# Tuning a minibinder against PhoU, change by change

The starting design is a helical minibinder of 63 residues that sits against a helical face of PhoU, the phosphate-specific transport system accessory protein from Desulfovibrionaceae.

Target (possibly one domain of the protein): METHFHRELQKLRLTILEMAAHATTAIEDATTALIRRDVDLASKVVAGDRHINALECDVDERSLRLIALDQPMAVDLRSIVATMRLSMDLERIGDESSNIARYARFLAERPKLSGLEGLEQLTGHAVGMARKAIDSFRNGDPGSAREVLVLDRRCNEIERETRAGFMEMMRKDGDTVERALHAIFAARSLERVGDLSTNIAESVIFIEEGLNIKHSCPQKV

Starting binder: SEDNMTFEERAEYLTDILSDIFEDAGYSDDTFDAVEDGVQRAYEEYGEDATIVDVLEFILPVV

Modelled complex:
């Protein structure tokens, strides 16, 4: 189909794919900076956050213009709404990556904490969820998207265990309080990346299958 | 510890320190109120025996 509307939808998809590439790099670099204590890499992540924000604004403006001027049919409106949700979720992954990078800098400037095994596990799980969600969008693959939804429970469990470990560390050694709290902040941001990855996965399923599983009747498995 | 502080002065001091930590970490908008409430609730429950962890257990769920 050659309509102006469908050409504009394809341009929006390309912008979403650009945002997805930046979000992936941001979360990968932020978590690498956190684990390797790489201040320069963390600063790069913080500096790069503005680009994703600009792309989201562009997506929002173009999406609203399409709705207002082209009076899209229900199927096409579904695509625009899903695109706007995706851009928002990807921008929020960028924001959380920037937060993680700030925590990474804070921690790297201070004596190294012990007990980071839980946090390292959480980085791998949350980054894996984000990659899988983004790949499911890129490939139009709702099967891979459903796998992301299954992974979310484990992400929450790892975050909870990691937080409990740092809380116990603070109990035993008051000198660790500020550092352990920043590690907890990083863990919370990673869990939010996991949650945002499920939002992306739900949008992929919505686009590909016409199911809105986010807000009305969540599938009980 | 703050040996020369009253109980109320210690609560205010802790609220200020925790608020600064949360604000620096990006929890800026309503953080002071949540931190102040969490400190107050921990001291009401545990008194002078309240630990920093007891306080954080009241703060973290609401920020």

Every structure and outcome here reflects how a prediction model sees the interface, and none was measured at the bench. Below, residues numbered up to 63 are the binder's, and those above 100 are the target's.

From binder helix 1, Ile21 and Phe22 lie against Leu181 and Phe185, with Ile21 also reaching Glu178. Ala25 meets Tyr103 and Phe185, and its backbone hydrogen bonds to Tyr103. In the following loop, Tyr27 rests on Phe185 and hydrogen bonds to Arg188.

From helix 3, Ile52 touches Val177, Val53 sits among Met167, Met170 and Arg171, and Leu56 spans those methionines and Leu181. Glu57 and Leu60 also lean on Met167, while the backbones of Leu60 and the terminal Val63 hydrogen bond to Arg188.

Each round is built on and compared with the best design so far, called the baseline.

## Round 1: A25V/L60M

A25V/L60M is a much poorer predicted binder and is dropped. The model can no longer place it reliably, so there are no new contacts to read. Valine may be too bulky where Ala25 fits against Tyr103 and Phe185, or a flexible methionine may replace Leu60 poorly beside Met167. The pair does not separate these explanations.

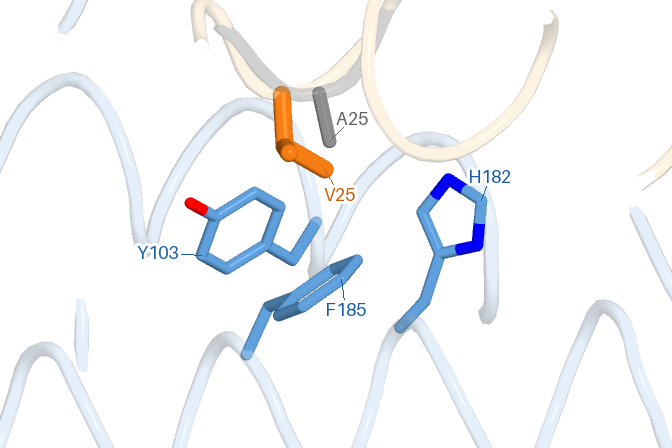
A25V beside target Tyr103, His182 and Phe185, with the old side chain gray, the new one orange and target residues blue. In every panel, a dashed line is a polar contact in that particular model; a bond that most other predictions lack is treated as absent in the text.

## Round 2: I21F/L56A

I21F/L56A comes out far behind in the prediction, with no dependable docking position. Both original residues cover Leu181. A rigid ring at 21 could crowd that surface, while alanine probably cannot fill the space Leu56 occupies next to Met167 and Met170. The starting design remains the baseline.

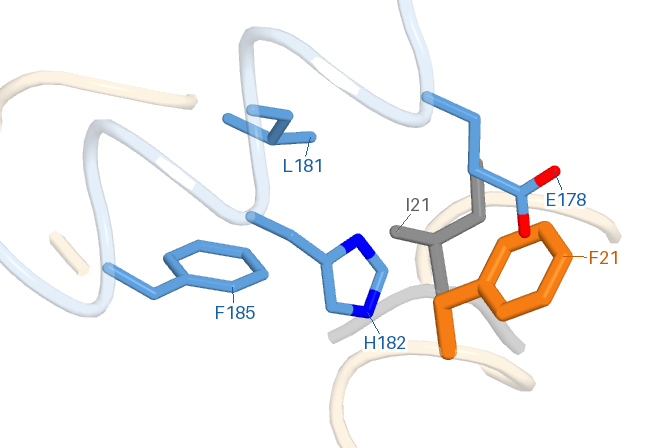
I21F laid onto the earlier pose, near target Glu178, Leu181, His182 and Phe185.

## Round 3: Y27L/L60I

Y27L/L60I is a poorer predicted binder, and neither change is kept. Its placement is uncertain. Leucine lacks both the ring that Tyr27 lays on Phe185 and a hydroxyl to offer Arg188. Isoleucine branches closer to the backbone than Leu60 does, which might disturb the fit against Met167.

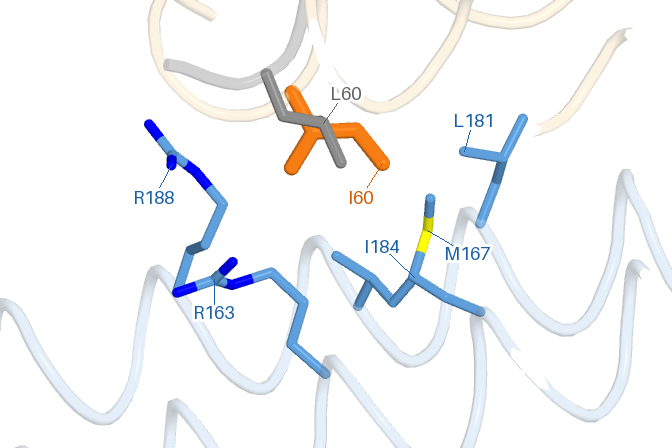
L60I with target Arg163, Met167, Leu181, Ile184 and Arg188.

## Round 4: L14Y/Y43F

L14Y/Y43F comes out ahead in the prediction and becomes the baseline. Neither position 14 in helix 1 nor position 43 in helix 2 touches PhoU consistently, before or after, so their contacts do not explain the gain. Adding a ring at one and removing a hydroxyl at the other may improve the binder's own packing.

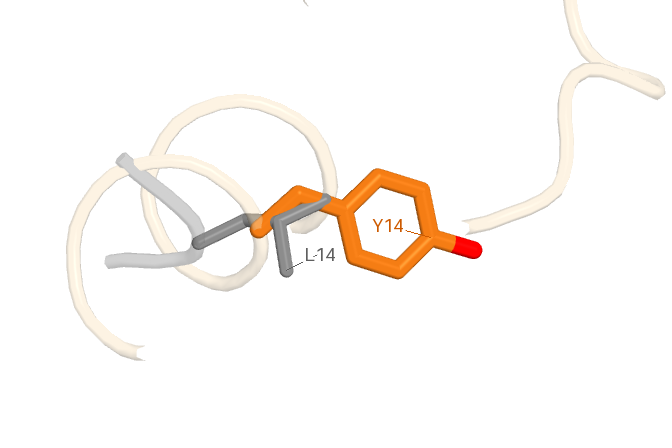
L14Y, with no target residue close enough to draw.

## Round 5: L18N/F22Y

With L18N/F22Y, the design falls far behind in the prediction, and the baseline stays. Leu18 only grazes Leu181, and Asn18 grazes both Leu181 and Phe185. Tyr22 meets Phe185 as Phe22 does.

Nearby, Ile17 gains Leu181, Ile21 trades Glu178 for His182, and Tyr27 hydrogen bonds to Arg192, but Ala25 and Tyr27 both leave Phe185. A plausible reading is that polar groups suit this greasy patch badly, and the new contacts do not make up for covering less of Phe185.

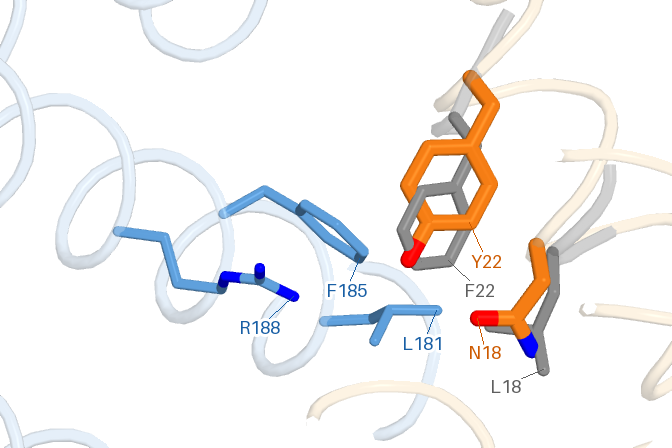
F22Y and L18N near target Leu181, Phe185 and Arg188, with the old binder laid onto the new pose.

## Round 6: T51N/V63A

T51N/V63A gives a much poorer predicted binder and is set aside. In the baseline, Thr51 brushes Arg171 from the loop before helix 3, and the Val63 backbone bonds to Arg188. The variant has no trustworthy pose, so the trouble could lie at either end of that helix.

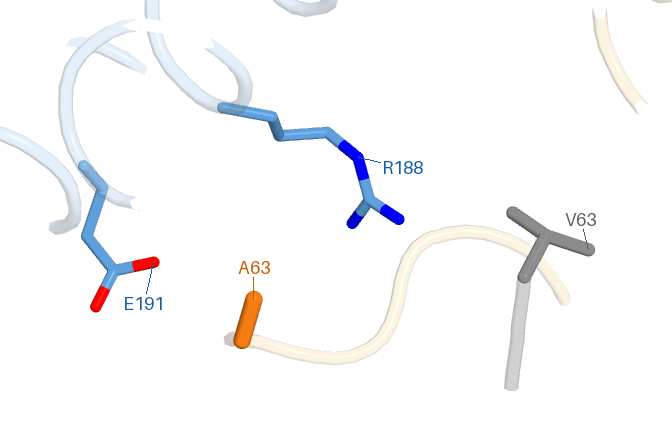
V63A laid onto the earlier pose, beside target Arg188 and Glu191.

## Round 7: T51N

T51N alone comes out behind in the prediction and is not kept. Asn51 brushes Arg171 just as threonine does, but the baseline's salt bridge from Glu57 to Arg171 disappears. Threonine may help set up the start of helix 3. The loss is smaller than in round 6, suggesting that V63A contributes there too.

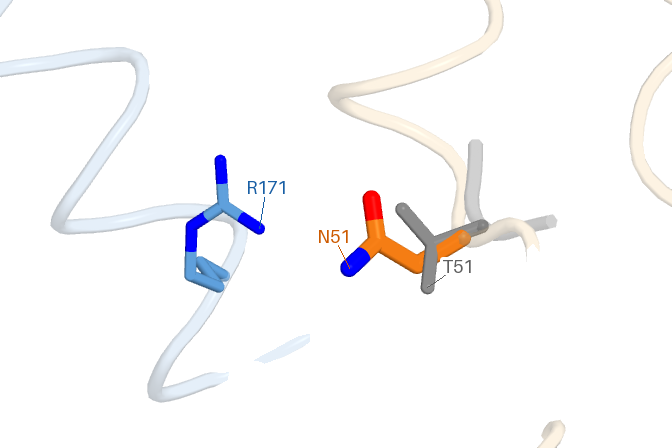
T51N next to target Arg171.

## Round 8: E2L/I59V

E2L/I59V is a better predicted binder, and both changes join the baseline. One removes a negative charge near the N terminus, and the other trims a side chain in helix 3. Neither site engages PhoU steadily in either design, leaving the improvement without a direct contact explanation.

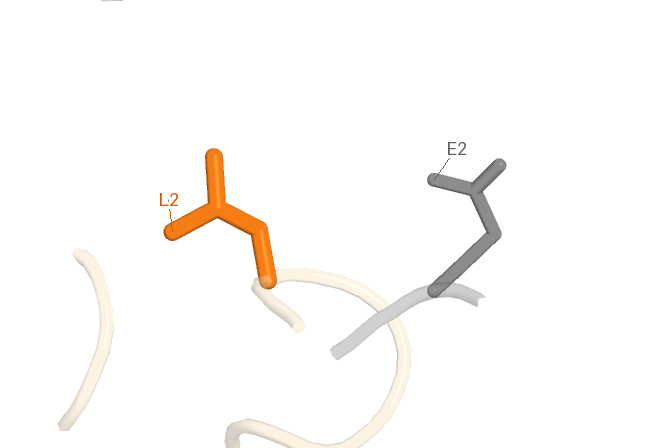
E2L with the old binder laid onto the new pose and no target residue in drawing range.

## Round 9: Y27F

Y27F finishes about level in the prediction, so the baseline keeps tyrosine. By now Tyr27 rests on Phe185 without its original hydrogen bond to Arg188, and Phe27 makes the same ring contact. The hydroxyl therefore looks dispensable in this background.

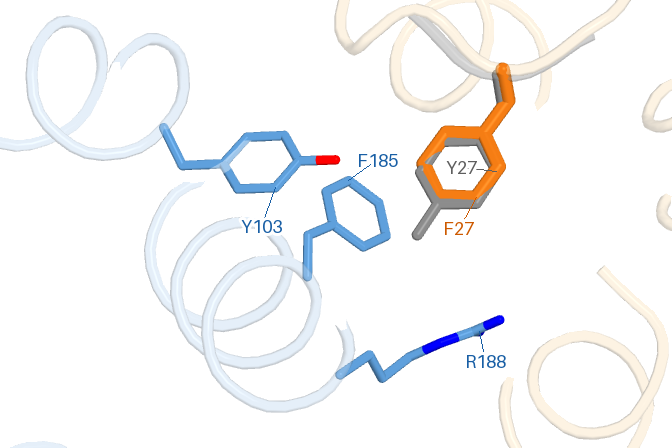
Y27F among target Tyr103, Phe185 and Arg188.

## Round 10: S1M/V53R

S1M/V53R lands far behind in the prediction and is discarded. No convincing bound arrangement emerges. Ser1 has no regular partner on PhoU, whereas Val53 nestles against Met167, Met170 and Arg171. A long, positive side chain beside Arg171 is the likelier culprit, although it is not tested alone.

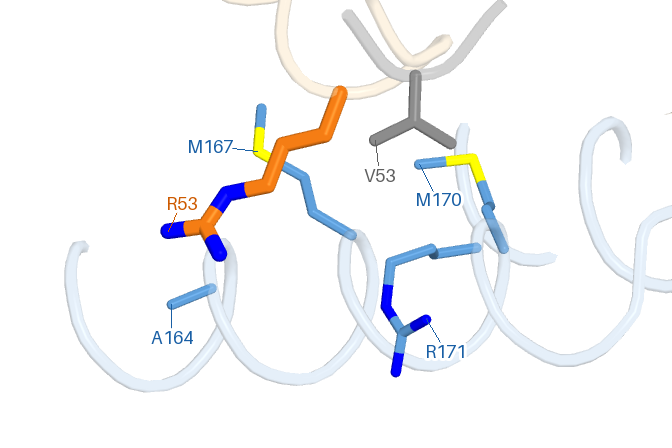
V53R with target Ala164, Met167, Met170 and Arg171.

## Round 11: F7A/D24N

F7A/D24N makes a better predicted binder and is carried forward. Both sites are in helix 1, and neither the old nor the new residues hold a lasting contact with the target. Losing a bulky ring and a negative charge may help indirectly, but the contacts cannot say how.

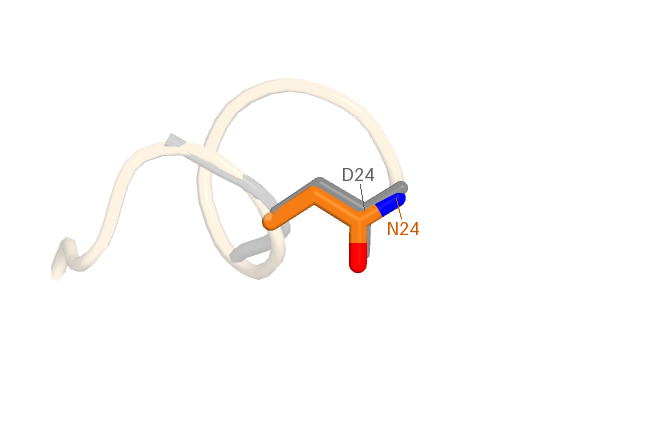
D24N, with no target residue near enough to show.

## Round 12: L60E/V63G

L60E/V63G is a far poorer predicted binder, leaving the baseline as it is. Glu60 forms a salt bridge with Arg188 in place of leucine's Met167 contact and backbone bond to Arg188. Gly63 lets go of Arg188.

The binder also shifts. Ile17 gains Glu178 and Leu18 gains Leu181 and Phe185, while Ile21 loses Glu178, Phe22 loses Leu181 and Ala25 loses Phe185. The new charge pair apparently cannot pay for the lost backbone bonds and rearranged packing.

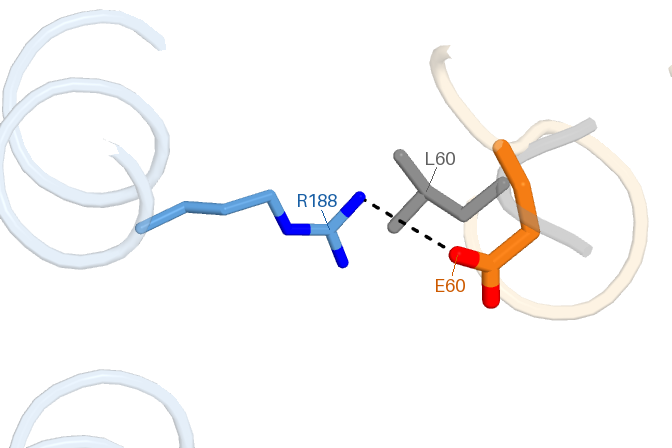
L60E and target Arg188, with the old binder laid onto the new pose.

## Round 13: Y27M/V53I

Y27M/V53I comes out far behind in the prediction and is dropped. The model cannot settle on how it docks. Methionine offers Phe185 no ring, and isoleucine may overfill the spot Val53 occupies by Met167, Met170 and Arg171. Either or both could be responsible.

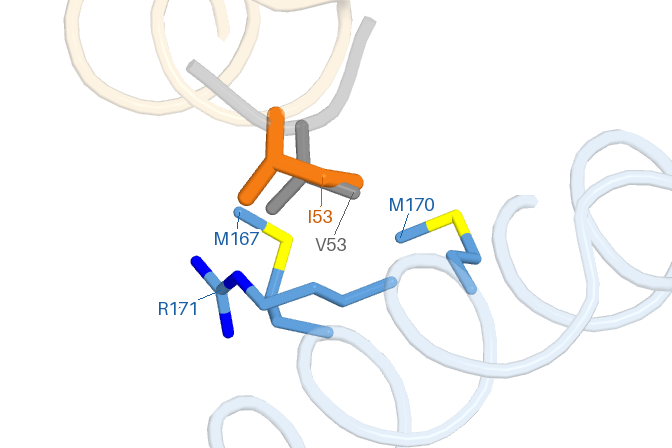
V53I against target Met167, Met170 and Arg171.

## Round 14: V63A

V63A by itself is a much poorer predicted binder, so valine stays. Ala63 retains the backbone bond to Arg188, while Leu60 gains Ile184 and Phe22 loses Leu181. These modest differences do not fully explain so large a drop. The valine side chain may brace the binder's own structure, even though the bond to PhoU comes from its backbone.

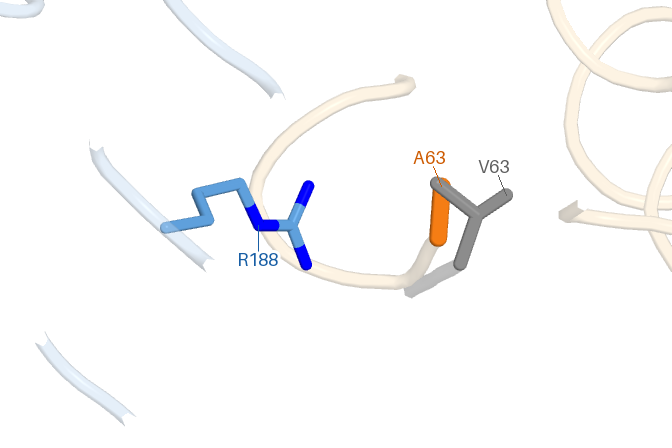
V63A beside target Arg188.

## Round 15: I21L/Y27I

I21L/Y27I ends up far behind in the prediction and is not adopted. Leu21 keeps Glu178 and Leu181 but misses Phe185, which Ile27 still touches. Leu60 gains Leu181 and loses its backbone bond to Arg188.

Shape seems to matter here beyond simple greasiness. Leucine, methionine and isoleucine at 27 all appear in poorer designs, which hints that a ring is preferred, though each comes with a second change.

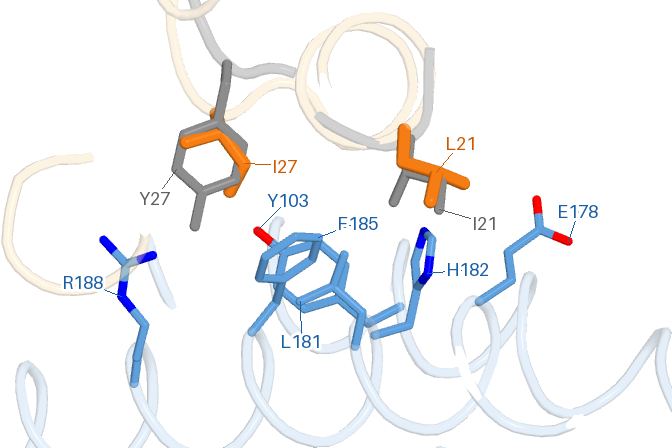
I21L and Y27I with target Tyr103, Glu178, Leu181, His182, Phe185 and Arg188.

## Round 16: V53P

V53P comes out ahead in the prediction and becomes the baseline. Pro53 keeps valine's contacts with Met167, Met170 and Arg171. Thr51 gains a hydrogen bond to Arg171, and Leu60 now leans on Arg188 instead of Met167.

Proline often disrupts helices, but position 53 is in the first turn of helix 3, where its missing amide hydrogen costs little. Its compact ring may steady that turn while still fitting against the methionines.

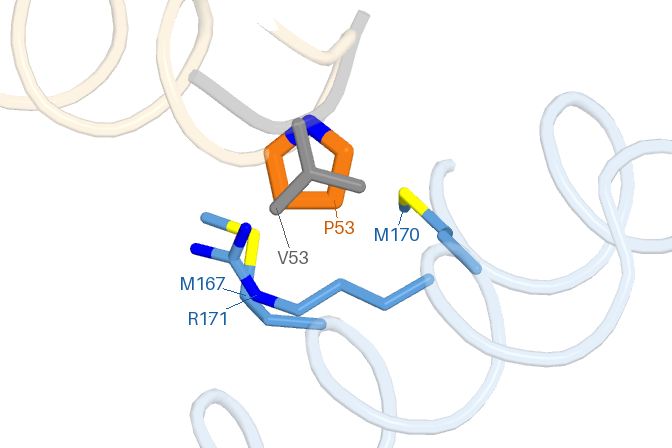
V53P against target Met167, Met170 and Arg171.

## The design with E2L/F7A/L14Y/D24N/Y43F/V53P/I59V

The best design overall combines rounds 4, 8, 11 and 16. It is a far better predicted binder than the start, with a confidently modelled interface.

Final binder: SLDNMTAEERAEYYTDILSDIFENAGYSDDTFDAVEDGVQRAFEEYGEDATIPDVLEFVLPVV

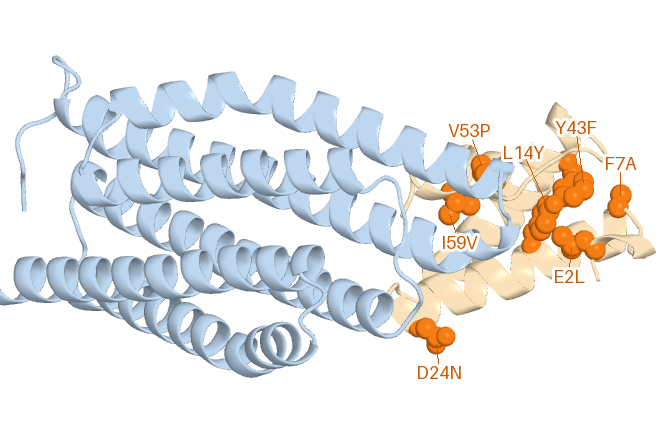
The whole final complex, with PhoU pale blue, the binder pale orange and side chains that differ from the start as orange spheres.

## What PhoU wants from a binder

The predictions favor closely fitted hydrophobic cover for target Leu181 and Phe185. Binder Ile21 and Phe22 reach both, while small Ala25 and an aromatic at 27, tyrosine or phenylalanine, add to the cover on Phe185. Alongside, Ile52 meets Val177, compact Pro53 fits against Met167 and Met170, and Leu56 links those methionines to Leu181.

Target arginines supply the polar anchors in the final model. Arg102 bonds to the Ala25 backbone, Arg171 bonds to Thr51 and forms a salt bridge with Asp54, and Arg188 holds the backbones of Leu60 and Val63.

The clearest things to avoid are alanine at 63 and asparagine at 51, since each lowers predicted binding alone. Paired changes also caution against polar groups at 18 and 22, charge at 53 or 60, extra bulk at 25 or 53, reshaping 21 or 60, shrinking 56 and losing the ring at 27. Apart from proline at 53, the predictions favor keeping the original contact residues and making changes at positions that do not directly engage the target.